# Side-chain edits to a minibinder against an FMN-binding negative transcriptional regulator

This site on the FMN-binding negative transcriptional regulator from a Chitinophagaceae bacterium poses a mixed chemical problem. Its strands present backbone groups that need hydrogen-bond partners, while the aromatic and aliphatic side chains around them, interspersed with charges, need a complementary cover. The starting binder is a 63-residue chain with three strands and two helices. All structures and outcomes described here are computed from models of the interface, and none is measured.

Target sequence: MAFEKNPEVLAIFNGPNCYVSAQWYDPQNVASTWNYMTVHGRGCIRFLDEQALLQFLDKLTNHFEGRKDSPASMSAMDPQYVHQMAKAIVAFELELVEVEHVFKLSQNKPAAVRENIIAHLEKGDASAQAVAKAMRQIL

Starting binder: RSPLRRLGDDDYYAVPLVARDDPDYVAPAVAFVDPDDPLRLTGAAYRDGVPNPELDEAIRRLQ

The predicted pose of the binder on its target:
Amino acid sequence: MAFEKNPEVLAIFNGPNCYVSAQWYDPQNVASTWNYMTVHGRGCIRFLDEQALLQFLDKLTNHFEGRKDSPASMSAMDPQYVHQMAKAIVAFELELVEVEHVFKLSQNKPAAVRENIIAHLEKGDASAQAVAKAMRQIL
Amino acid sequence: RSPLRRLGDDDYYAVPLVARDDPDYVAPAVAFVDPDDPLRLTGAAYRDGVPNPELDEAIRRLQ
Repeated sequence: MAFEKNPEVLAIFNGPNCYVSAQWYDPQNVASTWNYMTVHGRGCIRFLDEQALLQFLDKLTNHFEGRKDSPASMSAMDPQYVHQMAKAIVAFELELVEVEHVFKLSQNKPAAVRENIIAHLEKGDASAQAVAKAMRQIL
Repeated sequence: RSPLRRLGDDDYYAVPLVARDDPDYVAPAVAFVDPDDPLRLTGAAYRDGVPNPELDEAIRRLQ
């Protein structure tokens, strides 16, 4: 396992992103761009045992479904099945000690421009709407 | 407040983990942020590229 000798990792967290059309603010002087939110976290990883893996899988299953037929049996899962999964995946804990983010949210544009961009993004897909929400929070 | 909270409302992330000693080594992972400590995560990562459908589904939903 790559992290056994040196537990230091860079964890990459990609948040929402979306296209921003130059037509919404200044098509003759600027190109279209992307707004985005990304975080880089550095820290040390610690691997956990199979029981922690079972607990994580149970948590993950409950998170994604209301009640798929199998999630209720994660906590009562056949130990042999958990052993087979443990060959493919490992539970871990990570404590971040350095965090760096790059948010590009049109924050250097005039307020009228930002409002117009936000209005367009609110009509877009879920990622565009999440960017618009973040843009409103910095107004 | 953690910058991770500013990424959105989800408590979990698809989180590529890059090794310090080998920048070409990337372990795909999924992690939840600790509700009481925004700098602490718990998750699961692939061993040596073995597929896991439940982890793959979680990663796909984040993208």

Every edit is to the binder. Each variant is built on and compared with the incumbent, the best design up to that point.

## p.Pro3Ser, p.Phe32Tyr and p.Ala58Leu

What p.Pro3Ser, p.Phe32Tyr and p.Ala58Leu do together, in essence, is leave predicted binding as it was. In the binder's first helix, Ser3 only grazes target Val99, on which proline rests. In its second strand, Tyr32 keeps target Lys59 but gives up Phe56, Leu60 and His63. In its second helix, Leu58 meets target Leu60 and Phe64, as alanine does. The starting design remains the incumbent.

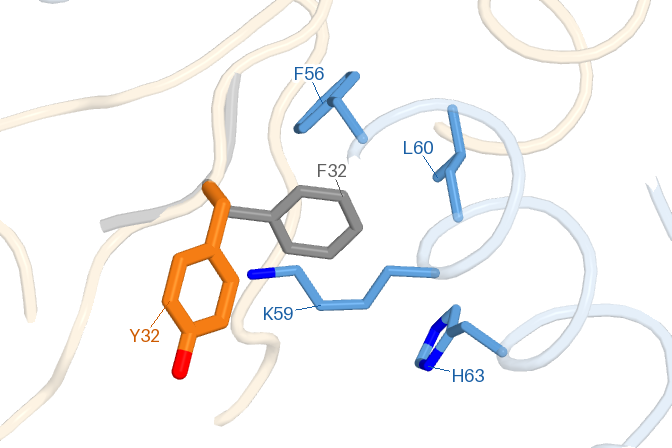
The p.Phe32Tyr edit, with the old side chain in gray, the new one in orange, and target Phe56, Lys59, Leu60 and His63 in blue. These views use one predicted model apiece and draw its polar contacts as dashes; the text goes by what most predictions agree on, which may be fewer bonds.

## p.Pro3Glu

Against this target, p.Pro3Glu is a probable impairment in the models. The side chain moves from target Val99 to His101, and binder Arg6 and Leu7 lose target Phe103. A carboxylate may suit this largely nonpolar patch poorly and displace the first helix. The edit is dropped.

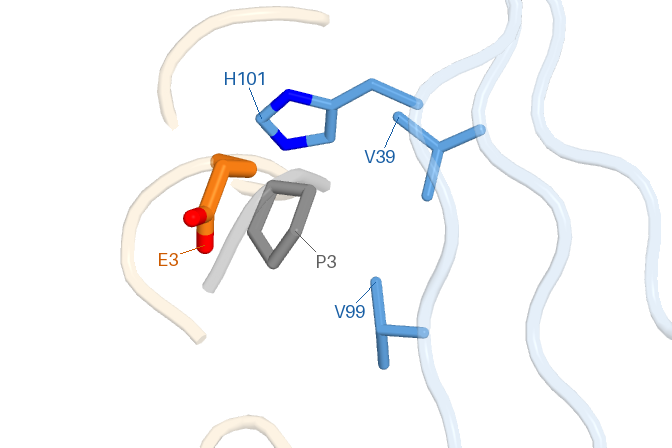
The p.Pro3Glu edit beside target Val39, Val99 and His101.

## p.Leu55Lys

The expectation is that p.Leu55Lys leaves binding about unchanged. Leucine in the second helix lies against target Ile89, whereas lysine finds no lasting partner. Binder Val50, Asn52 and Ala58 also lose contacts, which suggests that this region tolerates some loosening. Leucine stays.

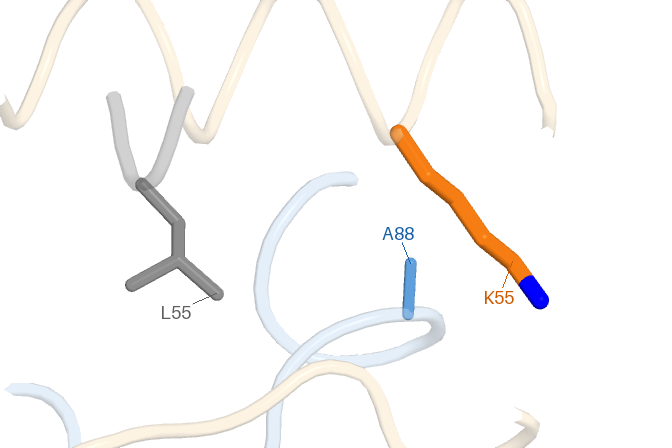
The p.Leu55Lys edit near target Ala88, with the old binder laid onto the new pose.

## p.Pro16Arg

With p.Pro16Arg, the binder is predicted to hold the target more firmly. This first-strand position keeps its backbone hydrogen bond to target Ile12, while packing against that residue passes to binder Val18. Binder Pro3 also gains target Val39, and binder Asp10 forms a hydrogen bond to target His63.

Arginine makes no salt bridge to the target, so the benefit may come from removing proline, whose ring restricts the backbone and leaves no amide hydrogen for regular sheet pairing. This variant becomes the incumbent.

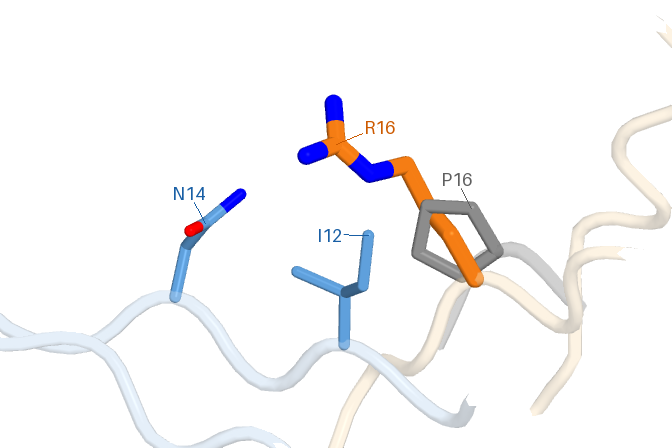
The p.Pro16Arg edit beside target Ile12 and Asn14.

## p.Leu7Asn, p.Ala45Leu and p.Leu62Val

In summary, p.Leu7Asn, p.Ala45Leu and p.Leu62Val are a predicted setback. Binder Leu7, in the first helix, nestles among target Phe13, Gly15, Met37, Val39 and Phe103, and polar asparagine holds none of them. In the second helix, binder Val62 loses leucine's contact with target Phe64. In the third strand, binder Leu45 adds packing against target Phe47 and Val90.

Uncovering the hydrophobic patch beneath binder Leu7 is the likeliest cause, although the edits are not separated. None is kept.

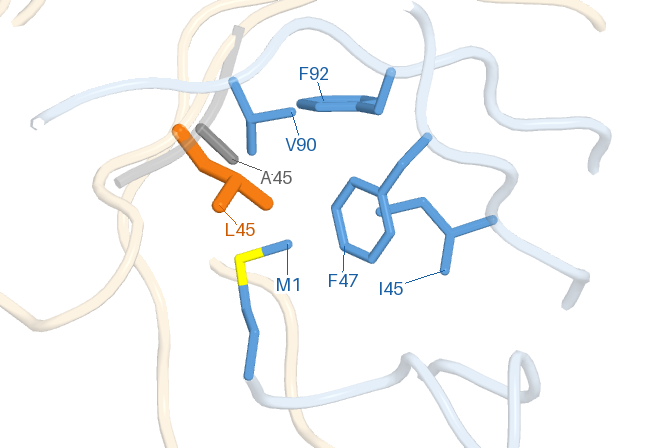
The p.Ala45Leu edit among target Ile45, Phe47, Val90 and Phe92.

## p.Asp10Trp

What p.Asp10Trp does, essentially, is leave computed binding where it stands. The loop aspartate's hydrogen bond to target His63 disappears, and the indole finds no stable contact. That bond appears dispensable, though new first-helix contacts with target His101 and Thr38 may compensate. The incumbent stands.

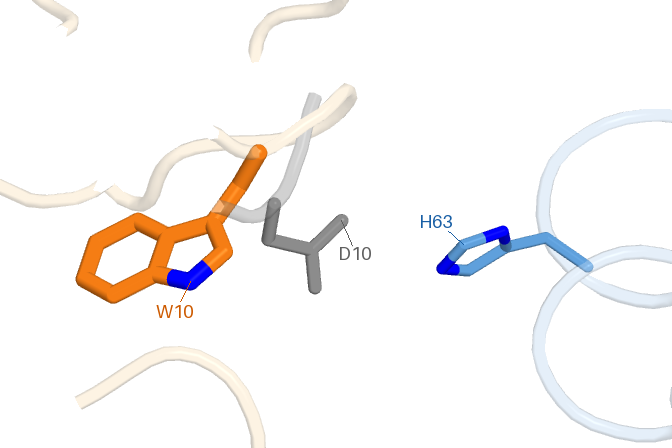
The p.Asp10Trp edit near target His63.

## p.Phe32Ile

On this target, p.Phe32Ile is modelled as a probable wash. In the incumbent, the second-strand phenylalanine only brushes target Phe56, while isoleucine settles against Phe56 and Lys59. Binder Tyr12 meanwhile loses target Phe56, so nonpolar cover seems merely redistributed. Phenylalanine is retained.

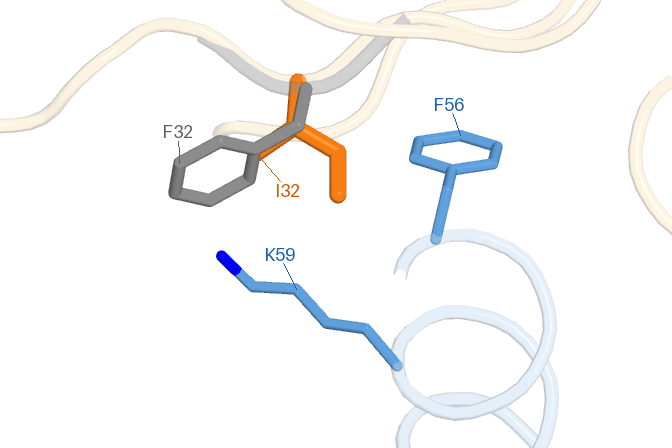
The p.Phe32Ile edit beside target Phe56 and Lys59.

## p.Leu39Asp

The prediction is that p.Leu39Asp leaves binding much the same. This loop residue loses its side-chain contact with target Leu96 but keeps the backbone hydrogen bond to it, which does not require a hydrophobic side chain. The edit is not adopted.

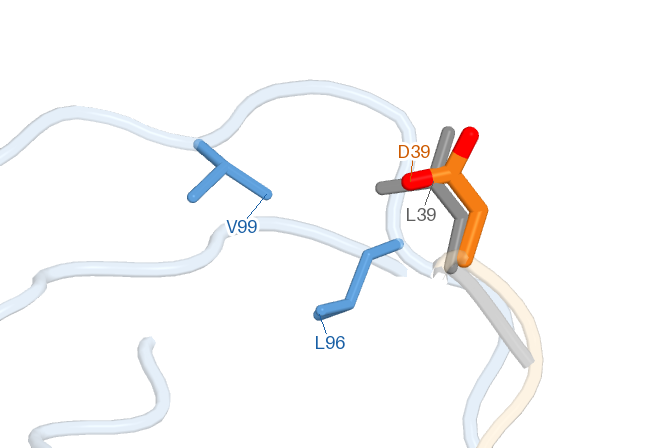
The p.Leu39Asp edit beside target Leu96 and Val99.

## p.Glu54Ile

With p.Glu54Ile, the modelled binder holds the target about as firmly. Glutamate in the second helix hydrogen-bonds to target Tyr81 and lies against Tyr81 and Met85. Isoleucine instead meets target Met74 and Met85, apparently an even trade of a polar bond for nonpolar contact. The incumbent is unchanged.

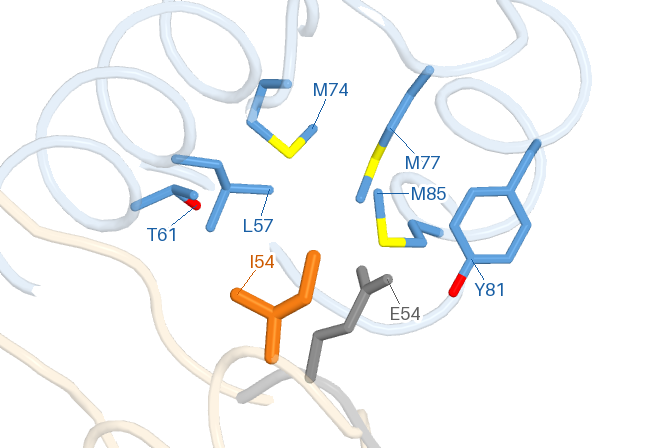
The p.Glu54Ile edit among target Leu57, Met74, Tyr81 and Met85.

## p.Tyr46Gln, p.Val50Glu and p.Glu54Phe

Taken together, p.Tyr46Gln, p.Val50Glu and p.Glu54Phe are a predicted improvement. Binder Phe54 gives up target Tyr81 but reaches Leu57 as well as Met74 and Met85. Binder position 46, in the third strand, only skims the target with either residue, and loop residue Glu50 loosens valine's contact with target Ala88. Elsewhere, binder Tyr25 gains a hydrogen bond to the backbone of target Ala2.

The aromatic ring is a plausible source of the gain, since it suits flexible methionines and reaches a leucine that isoleucine does not. No variant isolates it, however. All three edits enter the incumbent.

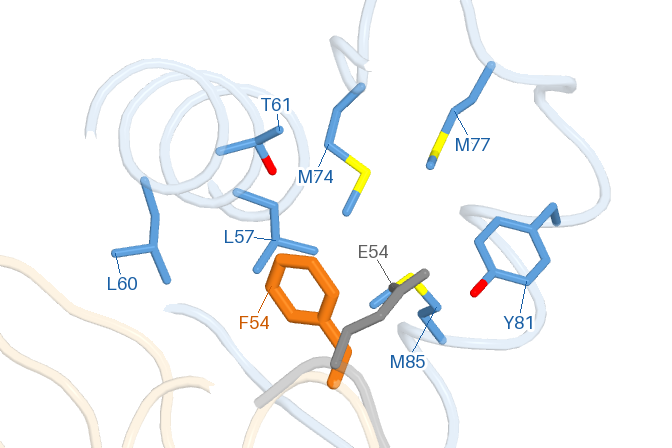
The p.Glu54Phe edit among target Leu57, Met74, Tyr81 and Met85.

## p.Asp21Met

In effect, p.Asp21Met leaves predicted binding as it was. The loop aspartate hydrogen-bonds to target Asn6, whereas methionine simply leans on it. Binder Tyr25 loses its bond to target Ala2 as binder Asp48 gains one to target Met1, so the changes may offset each other. Aspartate stays.

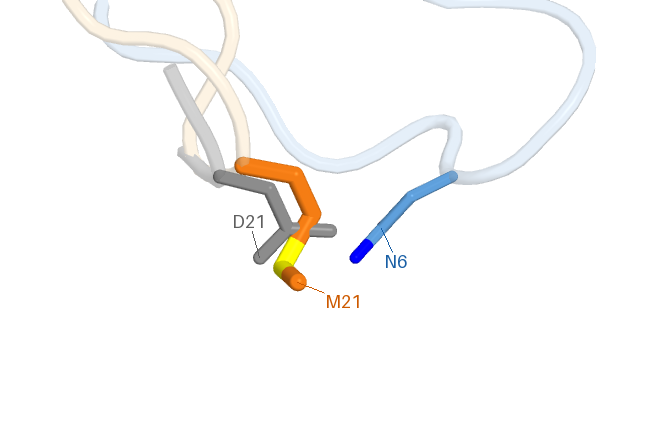
The p.Asp21Met edit beside target Asn6.

## p.Ala19Ser, p.Glu50Arg and p.Asn52Ser

At this site, p.Ala19Ser, p.Glu50Arg and p.Asn52Ser are computed to be a probable draw. Binder Ser19 keeps the first strand's contact with target Phe3. In the binder's loop, Arg50 settles onto target Ala88, while Ser52 releases it and retains target Ile89. Binder Phe54 also loses target Met74 without evident net cost. The edits are set aside.

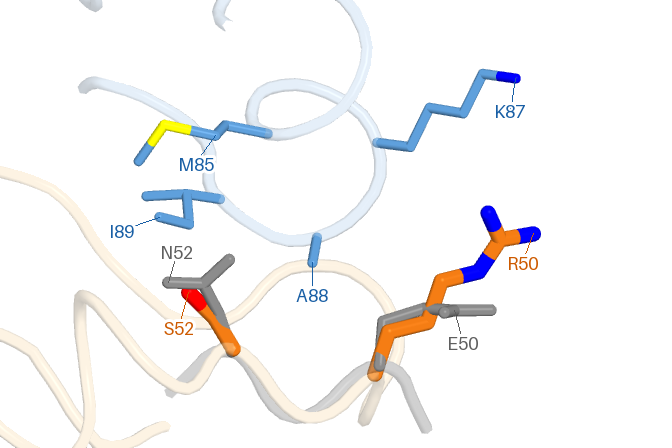
The p.Asn52Ser and p.Glu50Arg edits near target Met85, Lys87, Ala88 and Ile89.

## p.Leu39Ile

The expectation is that p.Leu39Ile leaves binding unaltered. Like aspartate, isoleucine keeps the backbone bond to target Leu96 and loses the side-chain contact, again suggesting that this packing contributes little. Leucine remains.

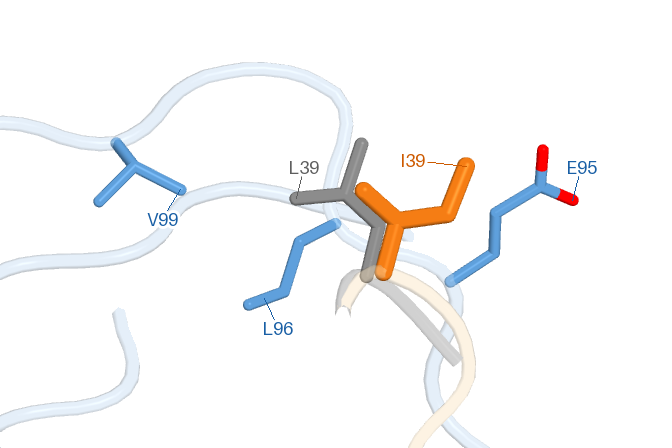
The p.Leu39Ile edit beside target Glu95, Leu96 and Val99.

## p.Arg1Ala, p.Arg40Gln and p.Ala45Leu

With p.Arg1Ala, p.Arg40Gln and p.Ala45Leu, the predicted hold is about as firm as before. Binder Ala1 loses a marginal contact with target Gln137. In the third strand, binder Gln40 sheds both a salt bridge to target Glu93 and a likely repulsion from target Arg46, and hydrogen-bonds to target Glu95. Binder Leu45 again adds packing against target Phe47 and Val90.

Tolerance of p.Ala45Leu here suggests that the earlier setback containing it stems from p.Leu7Asn or p.Leu62Val. The incumbent stands.

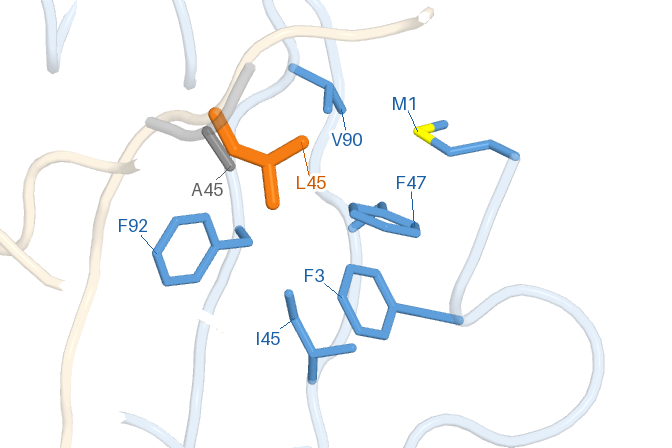
The p.Ala45Leu edit among target Phe3, Phe47, Val90 and Phe92.

## p.Asp10Lys

Overall, p.Asp10Lys is a neutral change in the models. Like tryptophan, lysine forfeits the bond to target His63 and finds no steady replacement. The salt bridge from binder Asp9 to target Lys133 also goes, and first-helix contacts rearrange. This loop's polar contacts seem to matter little, and the edit is not kept.

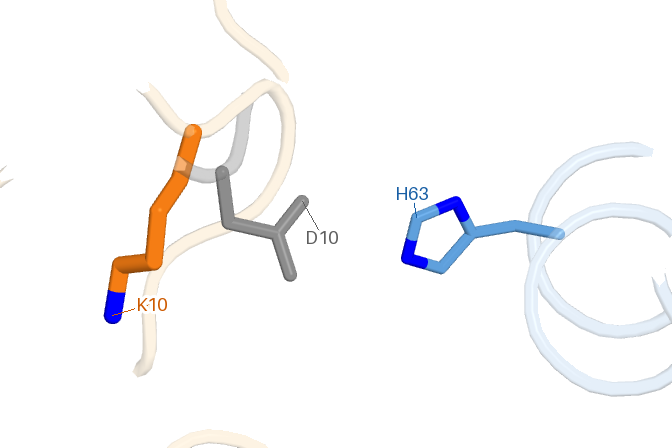
The p.Asp10Lys edit near target His63.

## p.Leu39Thr

What p.Leu39Thr does is leave modelled binding essentially as it was. The smaller threonine preserves both the backbone bond and the side-chain contact with target Leu96, consistent with a permissive position. The incumbent keeps leucine.

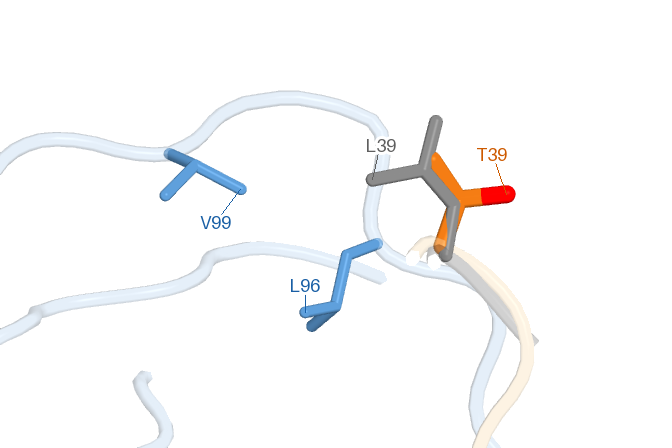
The p.Leu39Thr edit beside target Leu96 and Val99.

## p.Asp21Gln

Against this target, p.Asp21Gln is predicted to be a probable wash. Despite its amide, glutamine rests on target Asn6 without aspartate's hydrogen bond. As with methionine, binder Tyr25 releases the backbone of target Ala2 and binder Asp48 bonds to that of target Met1. Aspartate is retained.

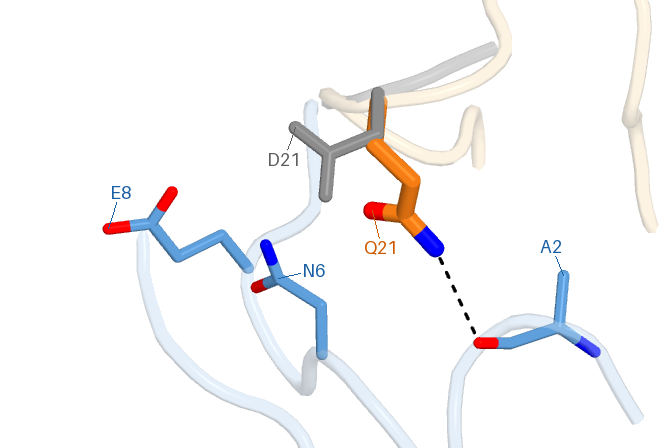
The p.Asp21Gln edit near target Ala2, Asn6 and Glu8.

## p.Ala45Val

The prediction is that p.Ala45Val leaves binding about the same. Valine generally suits strands, but here it only reproduces alanine's backbone bond to target Val90 and contact with target Phe92. Alanine stays.

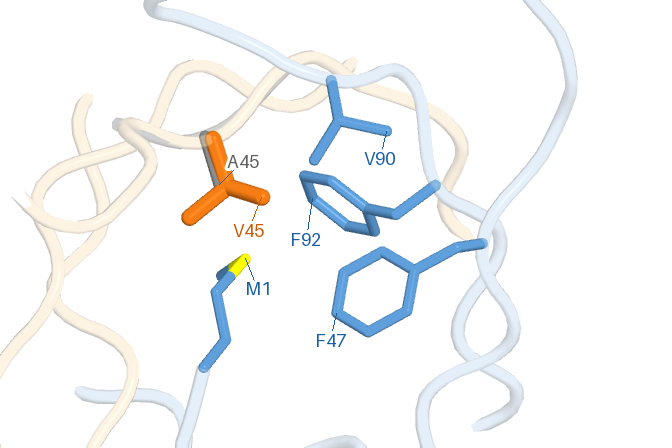
The p.Ala45Val edit among target Met1, Phe47, Val90 and Phe92.

## The final design and what the target favors

The best design carries p.Pro16Arg, p.Tyr46Gln, p.Val50Glu and p.Glu54Phe. It is predicted to be far better than the start, and its interface is modelled with confidence.

Final binder: RSPLRRLGDDDYYAVRLVARDDPDYVAPAVAFVDPDDPLRLTGAAQRDGEPNPFLDEAIRRLQ

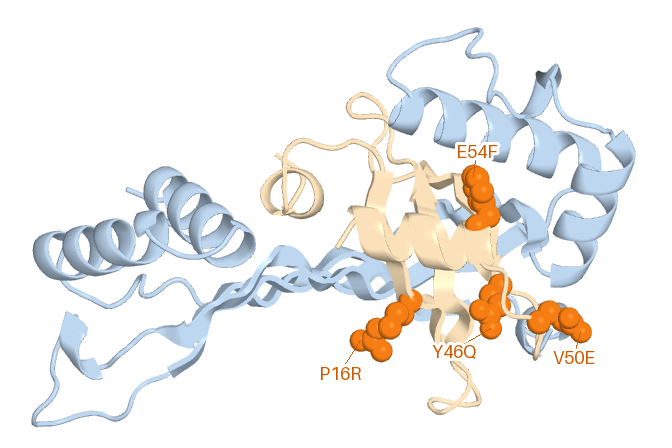
The final complex, with the target in pale blue, the binder in pale orange and the side chains that differ from the start as orange spheres.

The predictions favor a binder that pairs with the target's backbone. Binder residues 16, 18 and 20 bond to target Ile12, Leu10 and Glu8, and alternate binder residues from 39 to 47 bond along the target from Leu96 to Ala88. At binder position 16, arginine is preferred to proline, probably for backbone reasons.

They also favor hydrophobic cover around these strands. Binder Leu4, Leu7, Tyr13, Val15 and Leu41 surround target Phe13, and binder Leu17, Ala29 and Ala45 meet target Phe92. From the second helix, binder Leu62 lies on target Phe64, and an aromatic side chain at position 54 appears to suit target Leu57, Met74 and Met85, although its benefit is seen only alongside two other edits.

The models argue against glutamate at binder position 3 and, less directly, against a small polar residue at 7 or a shorter one at 62. Binder positions 10, 21 and 39 accept varied chemistry, while isoleucine at 32 and extra bulk at 45 bring no predicted gain.